The binder covers a mostly helical surface on a response regulator receiver domain-containing protein from Pseudooceanicola nitratireducens. A hydrophobic patch fills the middle of this surface, bordered by a glycine-rich loop and a helix that displays serine, histidine and lysine side chains. All structures and effects on binding described here are computed rather than measured.

Target sequence: MGVARIFIADDDEDYLAAFRIGMESIGHKVFSVNSGAQVMDALRDGHYDIVFLDVVMPGGGAISLVHKIRLEYPDVLIVIMTGHSELYNTPVFTEGFRLATARIKKSASLDEIKAMLSSLLMPK

Starting minibinder, 93 residues: SKEERKKRFRKRLNKLYDQLAQIANALFEVFVSGDDGAKKRYQKAKRRFKRVKKRSLKAIKKFRKSGLQDDEDLVAIVKRILGLIEAIEKFLQ

Modelled complex:
Amino acid sequence: MGVARIFIADDDEDYLAAFRIGMESIGHKVFSVNSGAQVMDALRDGHYDIVFLDVVMPGGGAISLVHKIRLEYPDVLIVIMTGHSELYNTPVFTEGFRLATARIKKSASLDEIKAMLSSLLMPK
Amino acid sequence: SKEERKKRFRKRLNKLYDQLAQIANALFEVFVSGDDGAKKRYQKAKRRFKRVKKRSLKAIKKFRKSGLQDDEDLVAIVKRILGLIEAIEKFLQ
């Protein structure tokens, strides 16, 4: 597995720091924003293999962002993260994230995220 | 031209979907929040949803009369709009 360029949007600065440390420890580059309002401009300024989005954040939530990202980047990998797993089975979650690639809990271990990355980034 | 009409419908339908997505995001925020302002934000989202739903249904009616249903992307956007409307209605029950 080569070096992936990972983008993450989450307003929790402590989570961002831990995520960066974890991904860099396994050889990936991490780019981050802490507001939904920054996501589209940041994606236009770079190239990313996979995008992680927190479901609830100020400045624009993930349902709108998945829609906008998929319009501009039809093939980019989009992973939805939440600390609120009670949302997973709501009709709004199901319909709103239909175009996302995968979902993961924010409580997921580094090993779980690594396994997900290996699966999603493998050539098909 | 036919391509210009498709472009205008795509822009309009995507804007309406984005407005519905913003409402859905606001409802998620209210759902996970326990603060005193949540009732006010819920009612605001509900009022906005009523207006955006009305506009969305009107736009879909125009699309269905347009003869552009061979465009798979436009049909998919319409399906997603209707699905999100239904999902928000269930949430608001």
């Amino acid at each position: 597995m080569g070096v992936a360029r990972i983008f993450i949007a989450d307003d929790d600065e402590d989570y961002l720091a831990a995520f960066r440390i974890g991904m860099e420890s396994i050889g990936h580059k991490v780019f981050s924003v802490n507001s939904g309002a920054q996501v589209m401009d940041a994606l236009r300024d770079g190239h990313y293999d996979i995008v992680f989005l927190d479901v609830v954040m100020p400045g624009g939530g993930a349902i709108s962002l998945v829609h906008k990202i998929r319009l501009e980047y039809p093939d980019v990998l989009i992973v939805i993260m939440t600390g609120h797993s009670e949302l997973y089975n709501t009709p709004v979650f199901t319909e709103g994230f239909r175009l996302a690639t995968a979902r993961i809990k924010k409580s997921a271990s580094l090993d779980e995220i690594k396994a997900m990355l290996s699966s999603l980034l493998m050539p098909k | 031209s036919k391509e210009e009409r498709k472009k205008r419908f795509r822009k309009r339908l995507n804007k309406l979907y984005d407005q519905l997505a913003q409402i859905a995001n606001a409802l998620f925020e209210v759902f996970v929040s326990g603060d005193d302002g949540a009732k006010k934000r819920y009612q605001k989202a509900k009022r906005r949803f009523k207006r955006v739903k009305k506009r969305s249904l009107k736009a879909i009616k125009k699309f269905r009369k347009s003869g552009l249903q061979d465009d798979e992307d436009l049909v998919a956007i319409v399906k997603r709009i209707l699905g999100l409307i239904e999902a928000i209605e269930k949430f608001l029950q």

Helix 1 of the binder supplies most of the interface, reaching from target H67 and L71 across the patch around I63, L87 and V92. Helix 3 lies alongside it, against target P91, V92 and E95. Each round makes one or more swaps in the template, meaning the best design so far, and is judged against it.

The first round makes F28Y in helix 1, where the phenylalanine rests among target V55, I63, L87, V92, F93 and F97. The predicted takeaway is that binding deteriorates. The tyrosine forms hydrogen bonds with target T90 and the F93 backbone but leaves I63 and F97. Those bonds probably fail to repay the cost of burying a hydroxyl in hydrophobic surroundings.

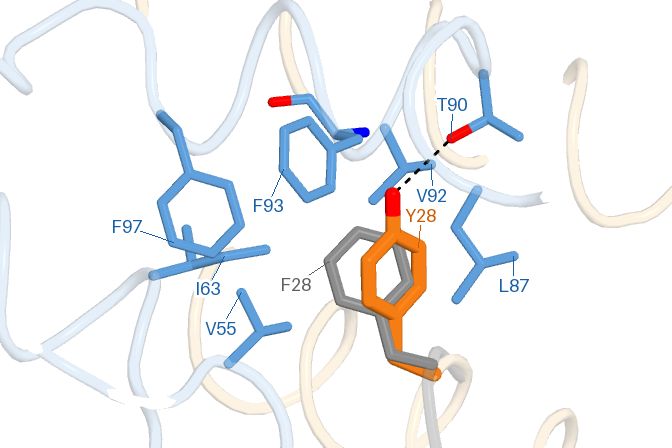
F28Y, with the old side chain in gray, the new one in orange, and target residues including I63, T90 and F93 in blue. In every panel, a dashed line is a polar contact in that particular model; only those that persist from model to model count as bonds in the text.

F28L replaces the same ring in the hydrophobic patch with an aliphatic side chain. Per the model, binding moves upward, and this design becomes the template. Leucine touches only target I63 and V92, but binder F31 gains target T90 and binder A87 gains target E95. The smaller residue may let both helices settle more comfortably.

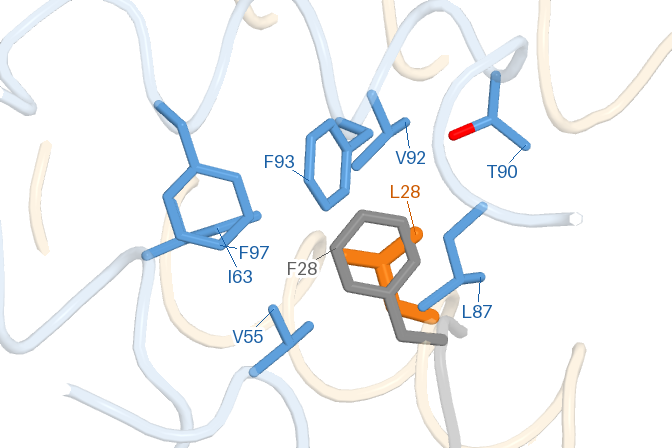
F28L among target V55, I63, L87, V92 and F93.

The next round combines D18G, L28V and F31Y in helix 1. On the target, the aspartate hydrogen-bonds to S64, the leucine meets I63 and V92, and the phenylalanine lies against E86, L87 and T90. Given these swaps, predicted binding drops sharply. Glycine loses the hydrogen bond, while valine and tyrosine each contact only target L87. Thinner coverage of the patch is a plausible cause, although no single swap can be blamed.

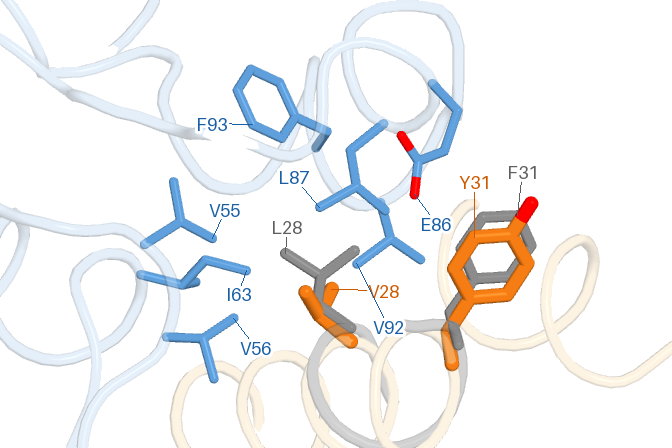
L28V and F31Y near target I63, E86, L87 and V92.

Y17N, D18H and K90V alter residues that respectively lean on target H67, hydrogen-bond to S64 and, from helix 3, touch P91. The computed verdict is that binding deteriorates badly. Asparagine bonds to target H67 and valine keeps P91, but histidine only grazes S64 and K68, and contacts with target L71 and T90 lapse elsewhere. The combination seems to loosen packing well beyond the swapped sites.

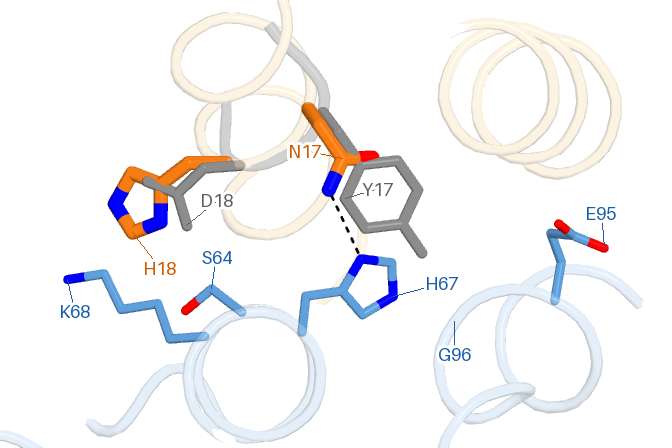
Y17N and D18H beside target S64, H67 and K68.

A24G and V32I in helix 1 come together with L84M in helix 3. The alanine scarcely reaches target I63 and V92, the valine contacts H84 and L87, and the leucine rests on E95. Relative to the template, modelled binding moves upward, and all three swaps are carried forward. Isoleucine adds target V56, while glycine and methionine keep their predecessors' partners. This round alone cannot show which swap matters.

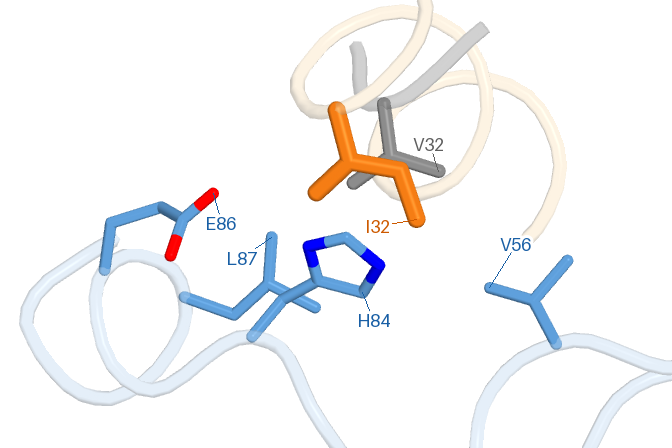
V32I with target V56, H84, E86 and L87.

D18T removes an aspartate that, in this template, has a hydrogen bond to target S64 and a salt bridge to K68. Expected binding rises, and T18 joins the template. The threonine merely brushes target S64, H67 and K68, while binder N25 gains a hydrogen bond to S64 and gives up packing against I63. The aspartate's interactions may be worth little once the cost of shedding water is paid, or S64 may be better paired with the asparagine.

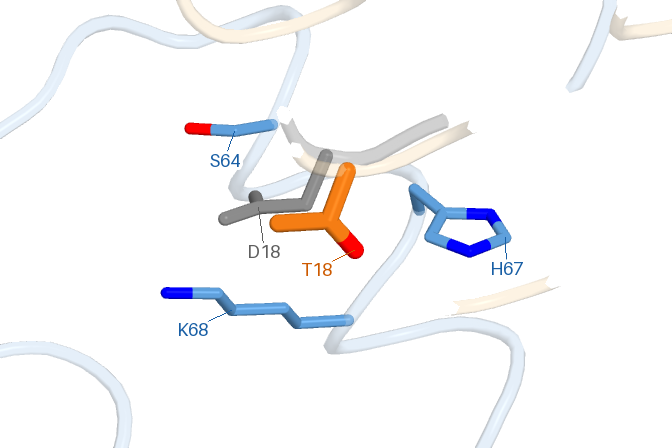
D18T next to target S64, H67 and K68.

G83L adds a side chain in helix 3, where glycine hardly reaches target E95. The upshot in the prediction is that binding holds steady, so the template keeps its glycine. Leucine does rest against E95, but a hydrophobic group presumably earns little beside a charged glutamate.

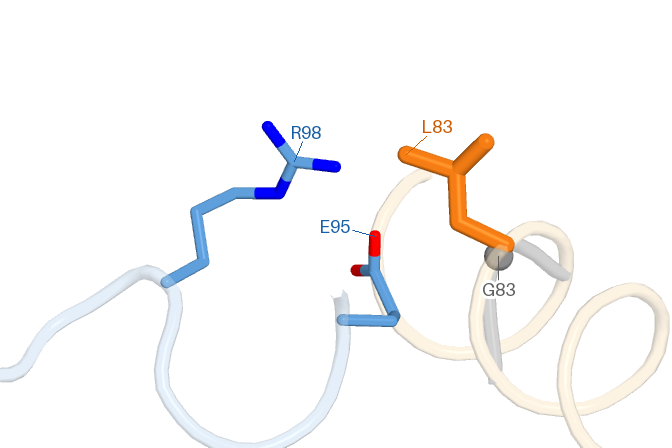
G83L with target E95 and R98.

I32L, M84H and A87H follow. The isoleucine contacts target V56, H84 and L87, the methionine meets E95, and the alanine sits against P91, V92 and E95. Per the model, binding moves steeply downward. No reliable placement of the binder emerges, so there are no new contacts to read. Crowding by histidine at the alanine's close approach is one possibility that this round cannot isolate.

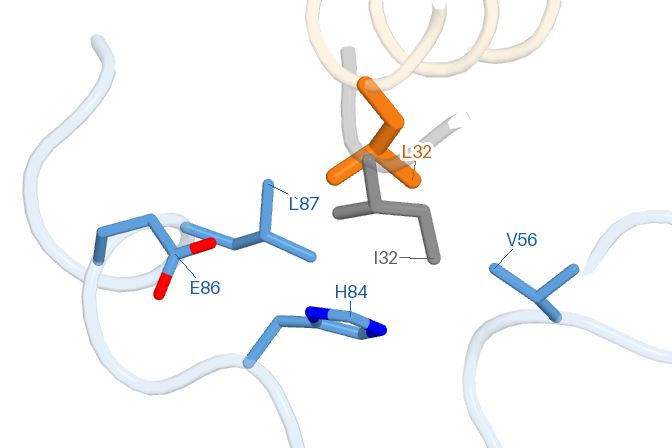
I32L near target V56, H84, E86 and L87.

K90L changes the helix 3 lysine that lies against target P91. Predicted binding stays level, and the template is unchanged. Leucine touches the same proline, which suggests that the lysine's aliphatic stem already supplies what this contact needs.

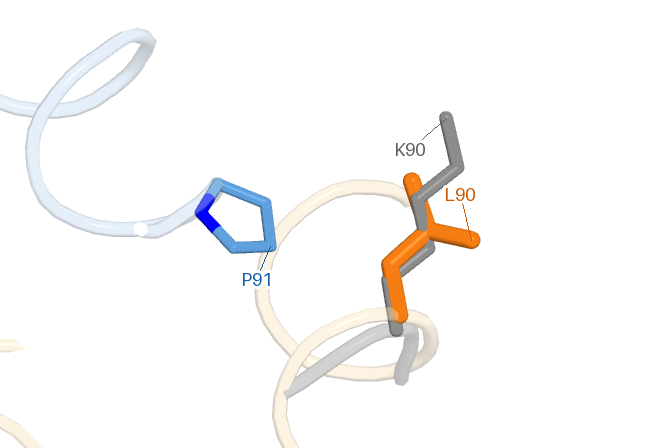
K90L beside target P91.

Another round joins N25V, L28W and F91H. The asparagine hydrogen-bonds to target S64 and the backbone of G61 and I63, the leucine now meets I63, L87, V92 and F93, and the helix 3 phenylalanine covers T90 and V92. The computed takeaway is that binding deteriorates severely. The binder cannot be positioned with confidence. Lost hydrogen bonds, an oversized tryptophan and a more polar ring could each contribute.

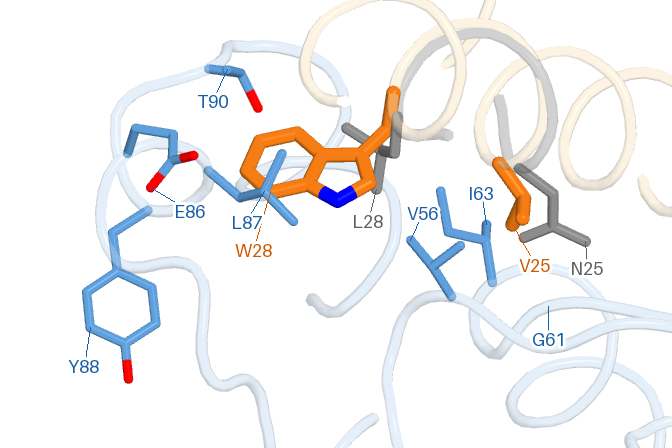
L28W and N25V, laid onto the earlier design's pose, near target V56, G61, I63 and L87.

G83N puts a polar amide in place of the glycine that skims target E95. Modelled binding moves neither up nor down, and the swap is not kept. Like leucine, asparagine makes contact with E95, apparently to little effect.

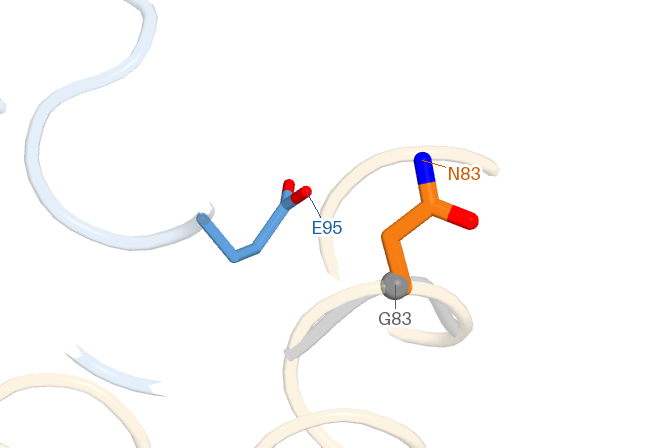
G83N beside target E95.

N25D places a charge where the asparagine bonds to target S64 and the backbone of G61 and I63. Expected binding stays level, so N25 remains. Aspartate bonds to the backbone of target A62, I63 and S64 and to the S64 side chain, while binder N14 loses its bond to target H67. Backbone amides are exposed at the start of a helix, and either residue seems able to cap them here.

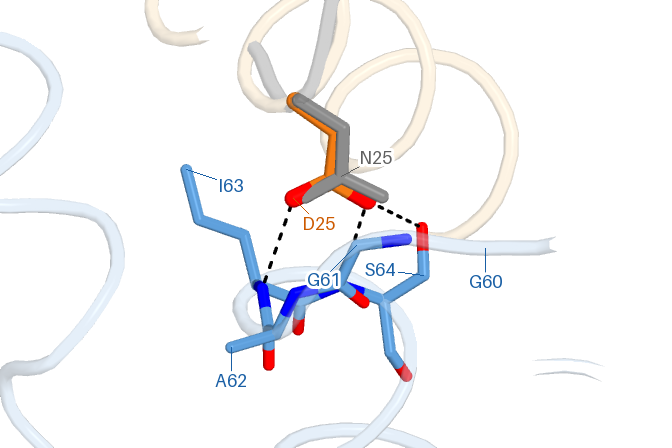
N25D facing target G60, G61, A62, I63 and S64.

G24L, F31Y and A87G are made together. The glycine lies just within reach of target I63 and V92, the phenylalanine contacts E86, L87 and T90, and the alanine touches P91, V92 and E95. The prediction is that binding deteriorates greatly. Leucine packs against target I63 and V92, but tyrosine retains only L87 and the new glycine has no stable partner. Binder N25 also loses its bonds to target I63 and S64, perhaps because added bulk next to it lifts helix 1, though the swaps are not separated.

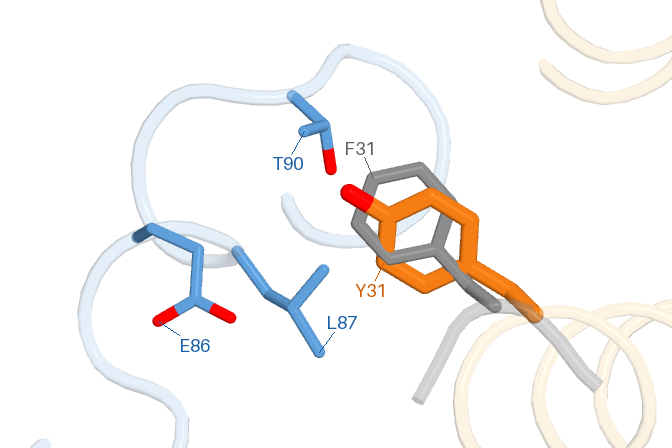
F31Y with target E86, L87 and T90.

I32V restores the original valine where isoleucine touches target V56, H84 and L87. Per the model, binding shifts in neither direction, and I32 stays. Valine gives up V56, so that contact appears dispensable. By inference, the earlier gain that included V32I owes more to A24G, L84M or both.

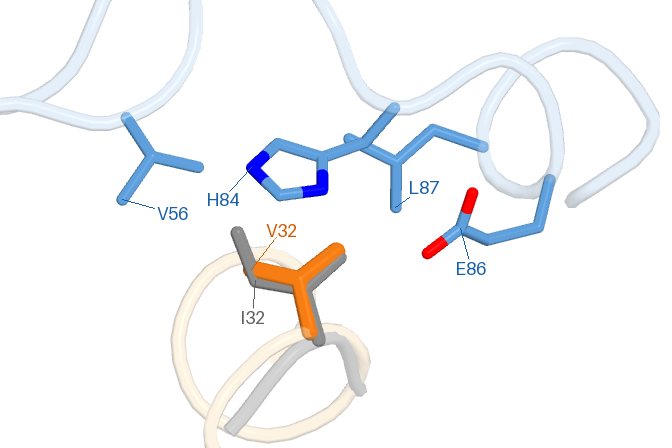
I32V among target V56, H84, E86 and L87.

G83H tries a ring in place of the glycine at the fringe of target E95. Computed binding stays level, leaving the template as it is. Histidine reaches E95 just as leucine and asparagine do, and the position seems indifferent to side-chain chemistry.

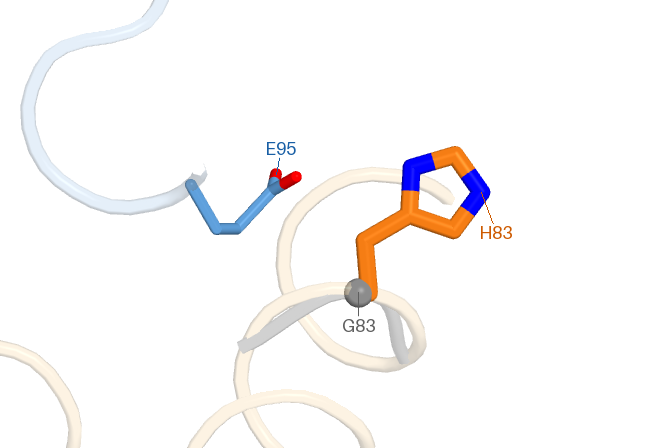
G83H beside target E95.

F31L, I32V and K90E change the ring on target E86, L87 and T90, the isoleucine on V56, H84 and L87, and the lysine on P91. The modelled result is that binding holds steady, and none is adopted. Leucine keeps only target L87, valine meets H84, E86 and L87, and glutamate stays on P91. Continued hydrophobic cover of L87 may be enough at this end of the interface.

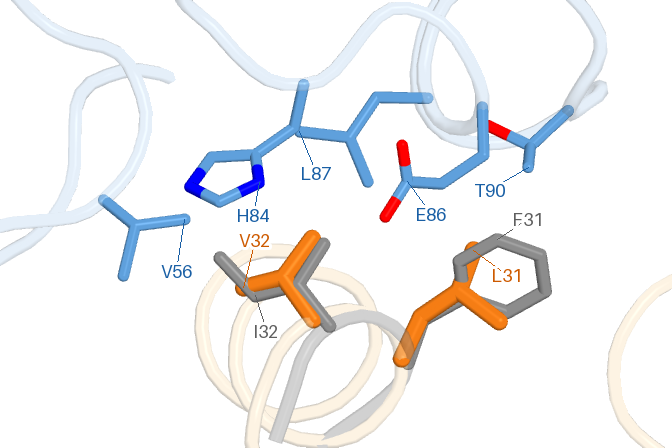
I32V and F31L near target V56, H84, E86, L87 and T90.

N14K replaces the helix 1 asparagine that hydrogen-bonds to target H67 and rests on L71. Relative to the template, predicted binding moves far downward. Lysine keeps L71 but loses the bond. Since that bond also disappears with N25D at no evident cost, the likelier problem is a long, positive side chain near target H67 and K68.

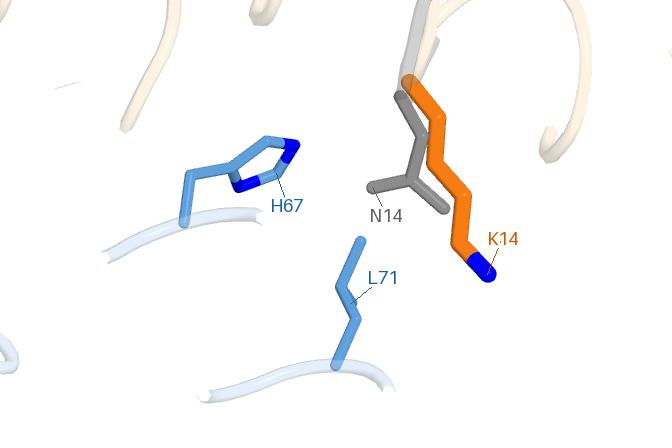
N14K with target H67 and L71.

Q22L alters a helix 1 glutamine that only grazes target S64. Given this swap, expected binding drops. Leucine packs against the serine, and binder N25 trades its bonds to target S64 and the G61 backbone for ones to the backbone of V55 and A62. Binder N14 also leaves target L71. The leucine probably disturbs the neighbouring polar network.

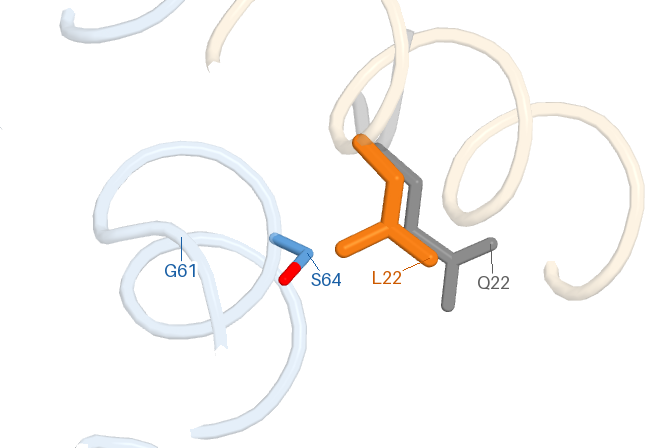
Q22L near target G61 and S64.

N25S shortens the residue that bonds to target S64 and the backbone of G61 and I63. The predicted takeaway is that binding deteriorates sharply. Serine makes only glancing contact with target G61, A62 and I63, while binder L28 loses target I63 and binder N14 loses target L71. Serine seems too short to span a gap that asparagine and aspartate both bridge.

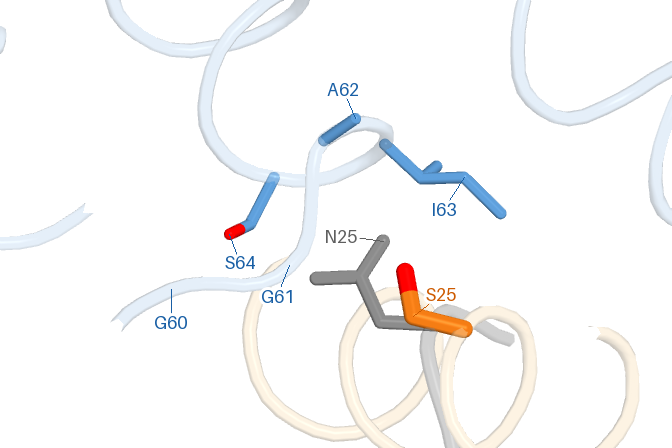
N25S facing target G60, G61, A62, I63 and S64.

The best design overall carries D18T, A24G, F28L, V32I and L84M. It is predicted to bind far better than the starting design, and its interface is modelled with confidence.

Final sequence: SKEERKKRFRKRLNKLYTQLAQIGNALLEVFISGDDGAKKRYQKAKRRFKRVKKRSLKAIKKFRKSGLQDDEDLVAIVKRILGMIEAIEKFLQ

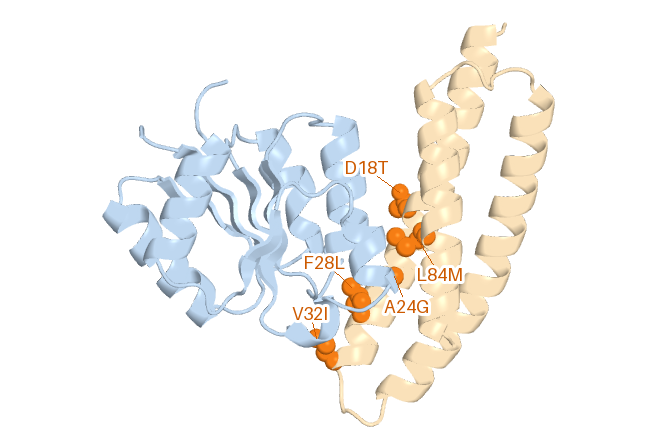
The whole final complex, with the target in pale blue, the binder in pale orange and the side chains that differ from the start as orange spheres.

Against this target, the predictions favor moderately sized hydrophobic residues on the central patch, supported by well-placed polar ones along helix 1. At binder position 28, facing target I63, L87, V92 and F93, leucine is preferred to phenylalanine, and phenylalanine to tyrosine. Position 25 calls for asparagine or aspartate to reach the target backbone around I63. Position 14 favors asparagine over lysine beside target H67, and position 18 favors threonine over a salt-bridging aspartate. Hydrophobic residues at binder positions 31 and 32 cover target L87 with some latitude in size. G24, M84 and A87 belong to the favored binder, although their separate contributions are unresolved, while positions 83 and 90 tolerate varied side chains.

The predictions argue against serine at binder position 25, lysine at 14, leucine at 22 and tyrosine at 28. On the weaker evidence of combined swaps, they also discourage bulk at 24 or 87, valine or tryptophan at 28, and tyrosine at 31. An added contact is not in itself a predicted gain, particularly when it comes at the expense of the interactions around binder N25 and L28.